The target was a glutamate ligase domain-containing protein from Dialister, possibly a single domain of it: MIDDSYNANPLSMEMAFHAMRQVNGKHYFLVLGDMGELGEKEEQFHYELGKIAANIGFDGMITVGKLSRHTAMGARDAGKTNIMECTTCEDAWQRLQKMIQSGDVVLVKGSRYMHMETILELWRKSLN

The starting binder was a 112-residue nanobody, numbered sequentially along its chain: EVQLVESGGGLVQAGGSLRLSCVASGITFRSTWMAWYRQPPGNERDWVATILNGLTAYADSVKGRFTVSRDNAKNTLYLQMNSLEPEDTATYYCWDSFNTIWGQGTLVTVSS

Predicted structure:
């Protein structure tokens, strides 16, 4: 599982997607929280992020937060499926654990205020 | 109605330089989030560089050698490629995230 949860802006999100695809794995999953401090075009940036994610490729996506619903919409408009929208990290973890198997790659990323590290903490607890 | 057309490819010796252009037509070139990709012969497309509102990001393999830029008045995205190596041989494509479109590509061949 790739943890890149400190800062999220459009370019750092895209770079994380490219880095994820360089990791050798069976299936690729994205768990994306809202990006902060983007100004008036924040919805458009989230929407385009979804199209970028679809272009790079993934096997599943979970979004957390209101702005990230636009990311889910962009990915769907680009033809991707297996996309779930959540409001909390706890719900996102419940959905994620049903989707992933050994050998899968998961990227977890969002702005610091989204507390996306919660998903990594829950994942680590589940390993025991 | 929106089209991206790459040009500027060709044959160049290792260590040389080329500048690629991607000319956009249609009303949506004002999209701020665009990228260059390349497809080496027999391989998948690889990300090269991205530009967003003047900010840029590069793949590690090209950082320091390639520069992406744009001229909004001409609706054109550029890729300046310096210190070219045979491993840079590929068809280069530009991509627009908002319209989800690719150009047709321009071939770059770097000979040793």
């Amino acid at each position: 599982m790739i943890d890149d949860s400190y800062n999220a802006n459009p370019l750092s999100m895209e770079m994380a997607f490219h880095a994820m695809r360089q990791v050798n794995g069976k299936h690729y999953f994205l768990v994306l929280g809202d990006m902060g401090e983007l100004g008036e075009k924040e919805e458009q940036f989230h929407y385009e992020l979804g199209k970028i994610a679809a272009n790079i490729g993934f096997d599943g996506m979970i979004t957390v937060g209101k702005l990230s619903r636009h990311t889910a919409m962009g990915a769907r408009d680009a033809g991707k499926t297996n996309i779930m929208e959540c409001t909390t990290c706890e719900d996102a973890w419940q959905r994620l654990q049903k989707m992933i198997q050994s050998g899968d790659v998961v990227l977890v990323k969002g702005s610091r205020y989204m507390h996306m590290e919660t998903i990594l903490e829950l994942w680590r607890k589940s390993l025991n | 109605e929106v089209q991206l057309v790459e040009s500027g490819g060709g044959l160049v010796q290792a260590g040389g330089s080329l500048r690629l252009s991607c000319v956009a037509s249609g009303i949506t070139f004002r999209s701020t989030w665009m990228a260059w990709y390349r497809q080496p012969p027999g391989n998948e497309r690889d990300w090269v560089a991205t530009i967003l509102n003047g900010l840029t990001a590069y793949a590690d393999s090209v950082k320091g050698r390639f520069t992406v830029s744009r001229d909004n008045a001409k609706n054109t995205l550029y890729l300046q490629m310096n210190s070219l190596e045979p491993e840079d041989t590929a068809t280069y494509y530009c991509w627009d995230s908002f319209n989800t479109i690719w150009g047709q590509g321009t071939l770059v061949t770097v000979s040793s």

The site was mostly helical. Target P10, L11, M15, F45, L49 and I52 supplied nonpolar surface, interspersed with E14, H18, E48, K51 and N55. The binder met it with all three CDR loops and several framework residues. All structures and binding changes described here were computed, with no laboratory measurement.

## Round 1

Two binder mutations were combined: L to Q at position 55 and S to G at position 97. L55 in CDR2 had rested against target L11, while S97 in CDR3 hydrogen-bonded to target E48 and touched I52. Predicted binding was sharply reduced, and no reliable complex emerged. Lost nonpolar contact or a looser CDR3 could have been responsible.

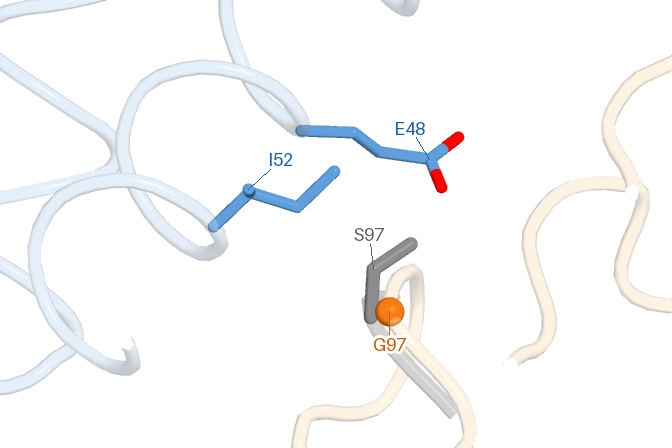
S to G at position 97, overlaid on the earlier pose near E48 and I52, with the old side chain gray, the new one orange and target residues blue. Throughout, dashed lines are the polar contacts of just the one model drawn; a bond that most other predictions lack is treated as absent in the text.

## Round 2

The mutation was T to L at position 56, a CDR2 residue that only grazed target L11. It was predicted to destabilize the complex severely, leaving the binder's placement uncertain. So slight an original contact did not explain the loss.

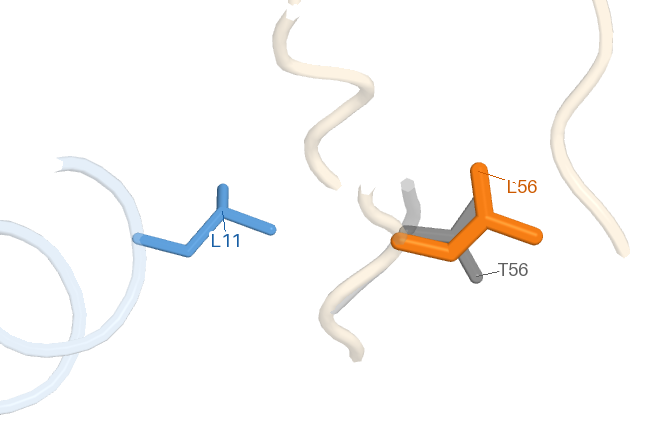
T to L at position 56, overlaid on the earlier pose beside target L11.

## Round 3

W to Q at position 33 was paired with S to P at position 97. Besides S97's contacts, this altered CDR1, where W33 lay against target P10, F45, E48, L49 and I52 and hydrogen-bonded to E14. Predicted binding fell steeply, with no dependable pose. Glutamine lacks the broad indole surface and proline constrains the backbone, so either may have contributed.

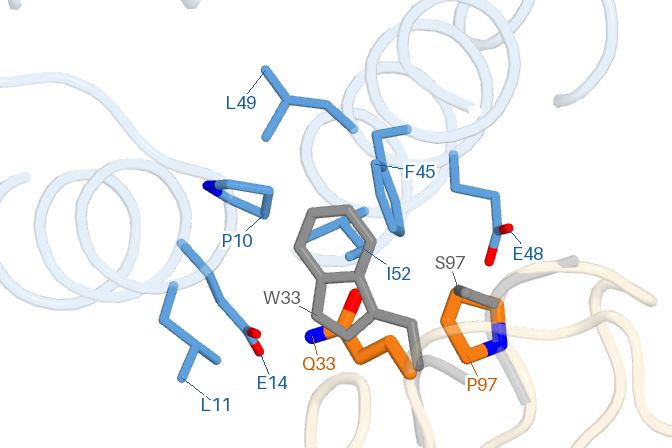
W to Q at position 33 and S to P at position 97, overlaid on the earlier pose near target E14, E48 and I52.

## Round 4

This round changed F to Y at position 98, where the CDR3 ring leaned on target E48. Predicted binding was greatly reduced, and the binder found no convincing position. The contacts did not reveal why one added hydroxyl mattered so much.

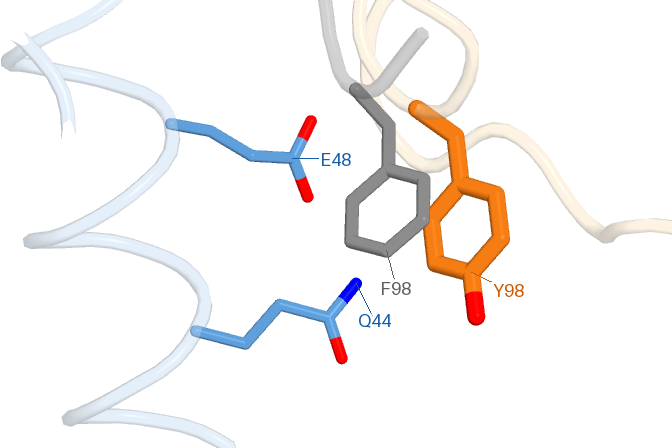
F to Y at position 98, overlaid on the earlier pose near target Q44 and E48.

## Round 5

The mutation was A to L at position 57, in CDR2, where alanine touched target M15. Predicted binding was reduced. Leucine reached both M15 and L11, but binder T50 lost its contact with L11, suggesting that the larger side chain crowded its neighbor.

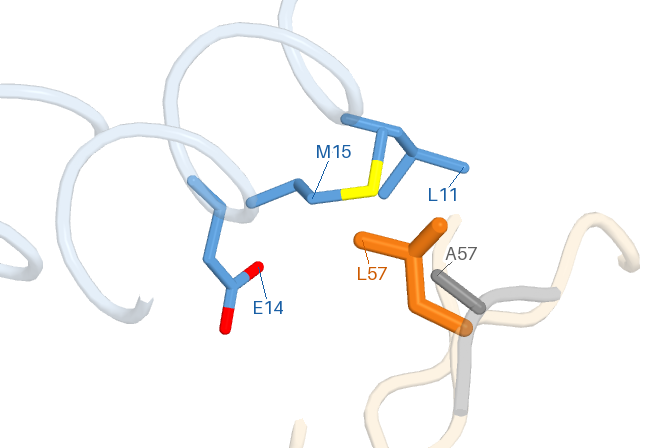
A to L at position 57, with target L11, E14 and M15.

## Round 6

F to R at position 98 replaced the ring beside target E48 with a positive charge. The mutation was predicted to destabilize the complex strongly, and no trustworthy pose resulted. As with tyrosine, a more polar side chain apparently could not stand in for phenylalanine, even next to an acid.

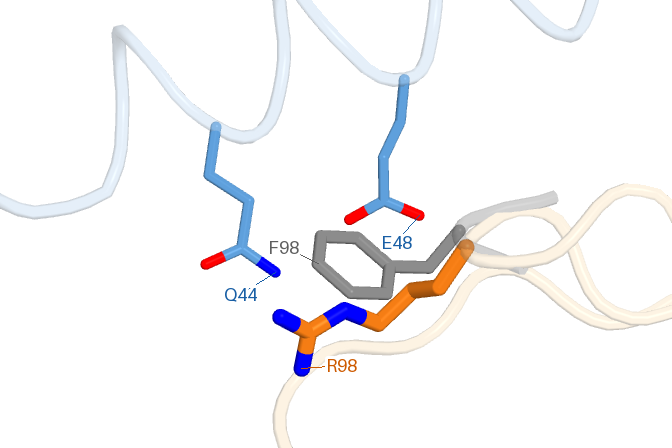
F to R at position 98, overlaid on the earlier pose near target Q44 and E48.

## Round 7

W to I at position 33 accompanied S to R at position 97. Both original residues touched target E48 and I52. Predicted binding dropped heavily, without a credible complex. Isoleucine could not reproduce the hydrogen bond to target E14, and arginine may have been too large, but their effects were not separable.

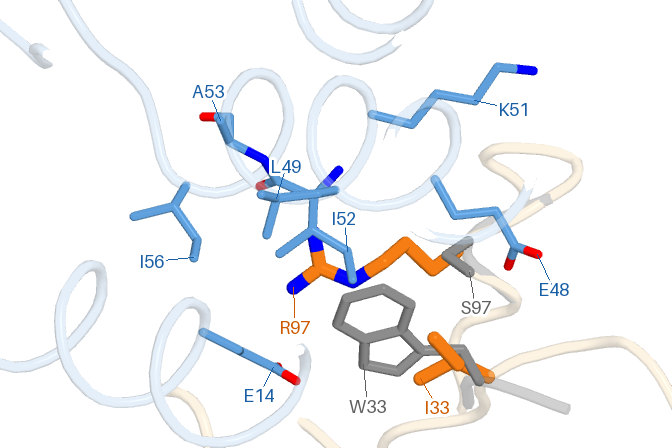
S to R at position 97 and W to I at position 33, overlaid on the earlier pose near target E14, E48 and I52.

## Round 8

The mutations were A to H at position 57 and F to L at position 98, whose original side chains met target M15 and E48, respectively. Predicted binding was much reduced, and the pose was unresolved. Added bulk at 57 would fit round 5, although losing the ring at 98 was also a plausible cause.

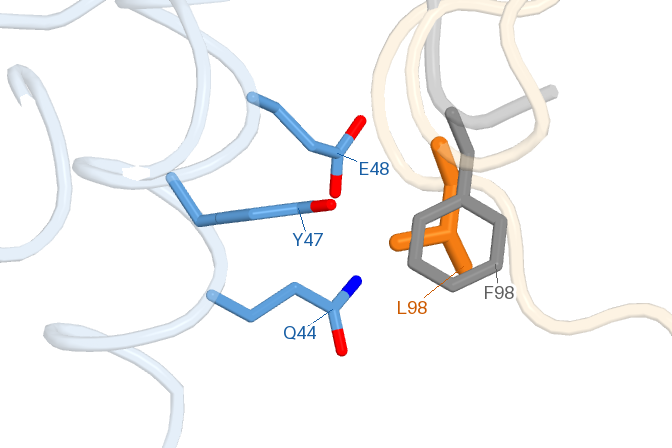
F to L at position 98, with target Q44, Y47 and E48.

## Round 9

W to Y at position 33 and S to H at position 97 put different rings at the positions that hydrogen-bonded to target E14 and E48. The pair was predicted to be highly destabilizing and gave no reliable arrangement. Tyrosine may have filled the indole's space poorly, or histidine may have crowded the target helix.

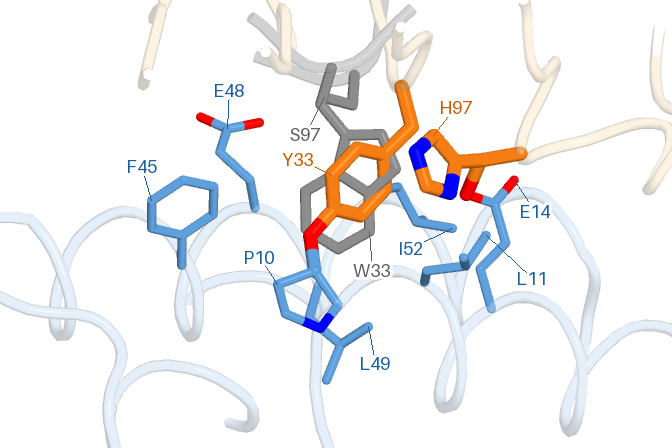
W to Y at position 33 and S to H at position 97, with target residues including E14, E48 and I52.

## Round 10

The mutation was T to R at position 50. This CDR2 threonine touched target L11 and E14 and hydrogen-bonded to the latter. Predicted binding was severely reduced, with no settled pose. Arginine can pair with glutamate, but it was probably too long for this close contact.

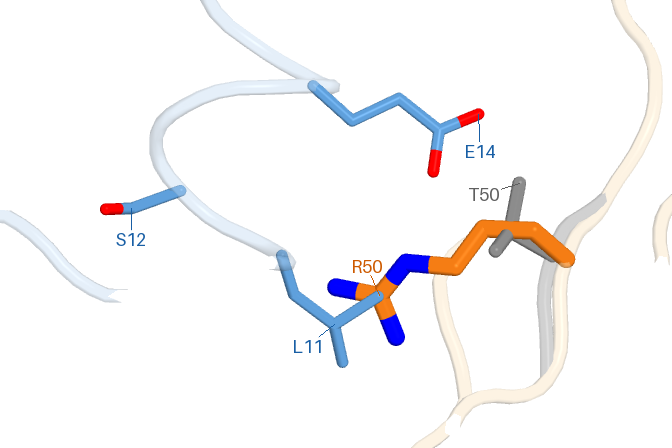
T to R at position 50, overlaid on the earlier pose near target L11, S12 and E14.

## Round 11

W to L at position 95 changed a CDR3 residue that covered target I52 and N55. A large predicted destabilization followed, and the binder could not be placed with confidence. Leucine presumably offered too little surface to replace the indole.

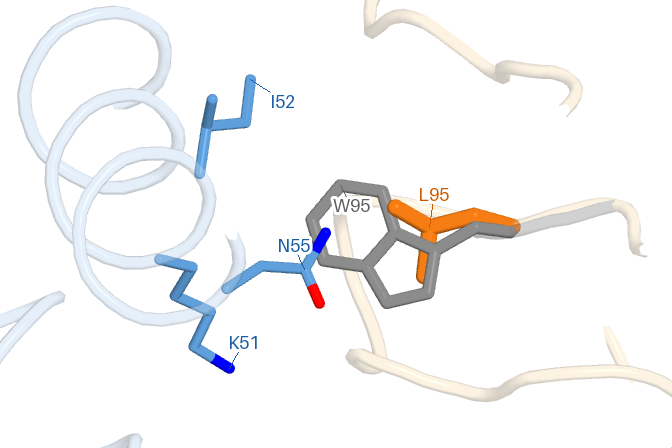
W to L at position 95, overlaid on the earlier pose near target K51, I52 and N55.

## Round 12

W to M at position 33 was combined with T to F at position 56. The tryptophan spanned target P10 and I52, whereas the threonine scarcely reached L11. Predicted binding was far weaker, and no dependable complex formed. Both positions had figured in earlier losses, so neither mutation could be singled out.

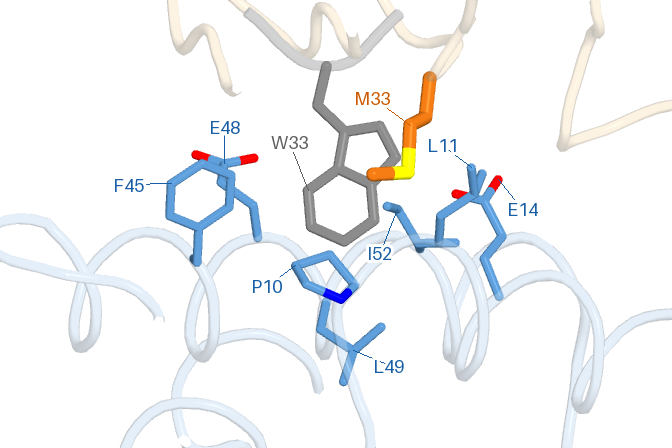
W to M at position 33, with target residues including P10, E14, F45 and I52.

## Round 13

Two CDR3 mutations were made together: S to A at position 97 and T to S at position 100. The old side chains hydrogen-bonded to target E48 and K51, respectively. Predicted binding was improved, and this design replaced the starting one as the running best.

A97 lay against E48 and I52 without the hydrogen bond, while S100 kept the bond to K51. Binder W95 gained contact with K51, and W33 lost contact with target F45. Slightly smaller side chains may have let CDR3 settle closer, though neither mutation was tested alone.

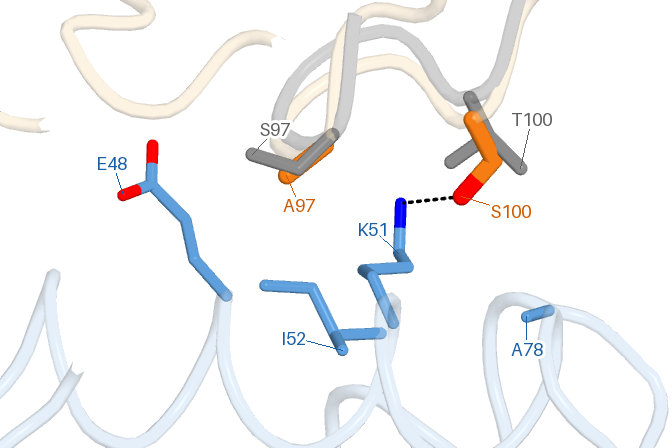
S to A at position 97 and T to S at position 100, with target E48, K51, I52 and A78.

## Round 14

A to L at position 57, beside target M15, was repeated on the new running best. Predicted binding was greatly reduced, this time without a credible pose. Together with rounds 5 and 8, this suggested limited room at that position.

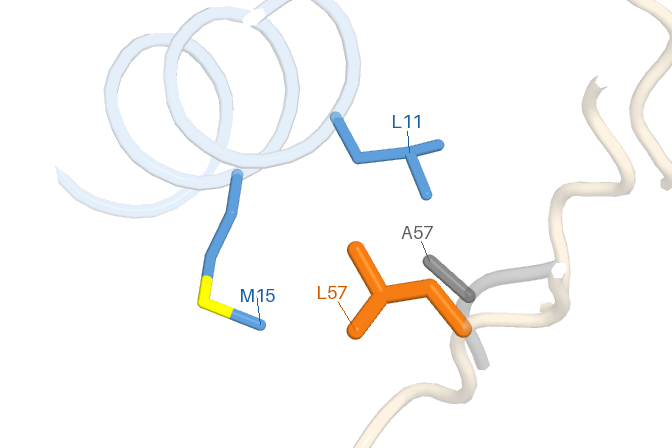
A to L at position 57, with target L11 and M15.

## Round 15

The mutation was L to V at position 52, where the CDR2 leucine contacted target P10, L11 and F45. It was predicted to stabilize the complex and was carried into the running best. Valine retained those contacts, binder N53 reached F45, and framework W102 lost contact with target N55. The shorter side chain may have let CDR2 approach this nonpolar patch more closely.

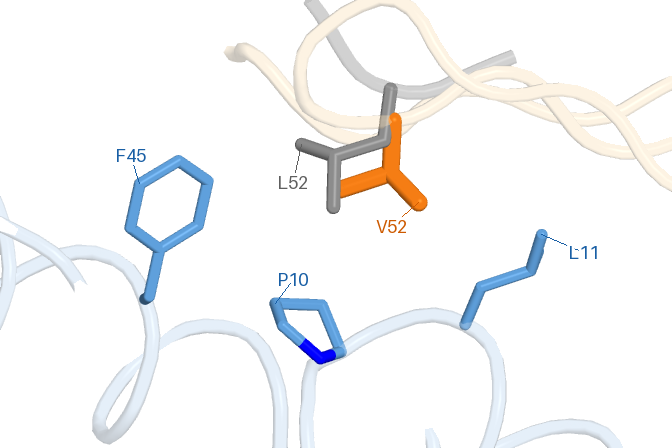
L to V at position 52, with target P10, L11 and F45.

## Round 16

A to E at position 97 altered the residue tucked against target E48 and I52. Predicted binding fell drastically, leaving no reliable pose. Glutamate probably added both excess bulk and repulsion from E48.

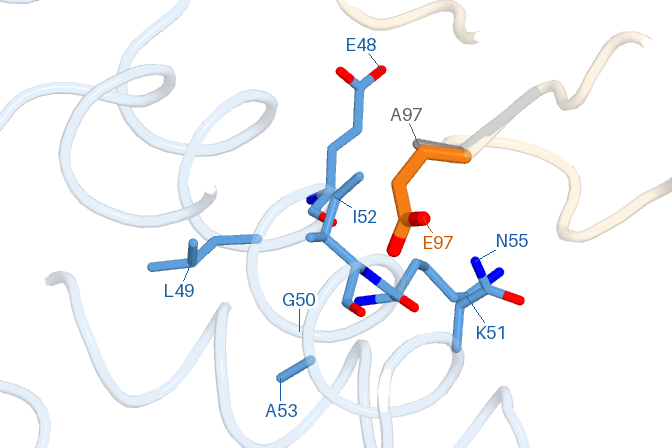
A to E at position 97, overlaid on the earlier pose near target E48, K51 and I52.

## Round 17

W to R at position 33 was tested alone. The tryptophan now touched target P10, E48, L49 and I52 and hydrogen-bonded to E14. The mutation was predicted to destabilize the complex substantially.

Arginine formed a salt bridge with E14, made a hydrogen bond involving backbone with E48, and still touched I52, but no longer reached P10 or L49. Binder T32 gained contact with target Q44, while A97 lost I52. The new polar interactions apparently did not repay the lost packing, consistent with every other variant lacking W33.

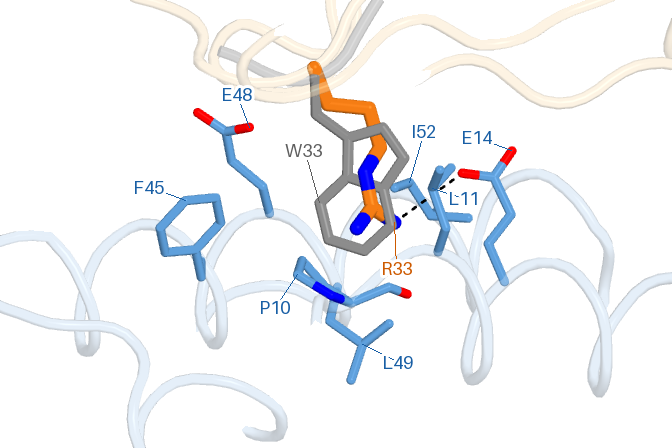
W to R at position 33, with target residues including P10, E14, E48, L49 and I52.

## Round 18

The mutation was S to E at position 100, where serine hydrogen-bonded to target K51. Predicted binding was sharply reduced, and the pose became uncertain. Despite its complementary charge, glutamate may have been too long for a place that suited serine and threonine.

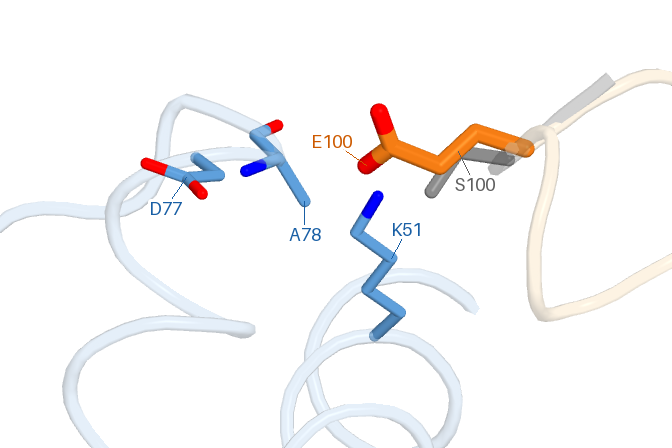
S to E at position 100, overlaid on the earlier pose near target K51, D77 and A78.

## Final design and target preferences

The best design came from round 15 and carried L to V at position 52, S to A at position 97 and T to S at position 100: EVQLVESGGGLVQAGGSLRLSCVASGITFRSTWMAWYRQPPGNERDWVATIVNGLTAYADSVKGRFTVSRDNAKNTLYLQMNSLEPEDTATYYCWDAFNSIWGQGTLVTVSS

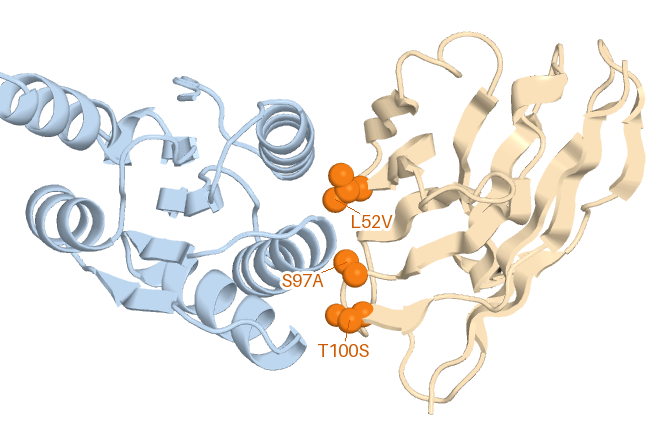
The whole final complex, with the target pale blue, the binder pale orange and side chains differing from the start as orange spheres.

Its predicted binding was greatly improved over the start, with a confidently modelled interface.

The predictions favored large aromatic side chains along the target helix bearing E48, K51 and I52. Binder W33 covered P10, E48, L49 and I52 while bonding to E14, W95 covered K51, I52 and N55, and F98 lay against Q44, Y47 and E48. Around these, the predictions favored compact residues: V52 against target P10, L11 and F45, A57 against L11 and M15, and A97 against E48 and I52. Short hydroxyl side chains served the charged residues, with binder T50 bonding to E14 and S100 to K51.

The changes to avoid, by these predictions, were replacing those aromatics, adding bulk at binder positions 56, 57 or 97, and introducing long charged side chains, even opposite a complementary charge on the target.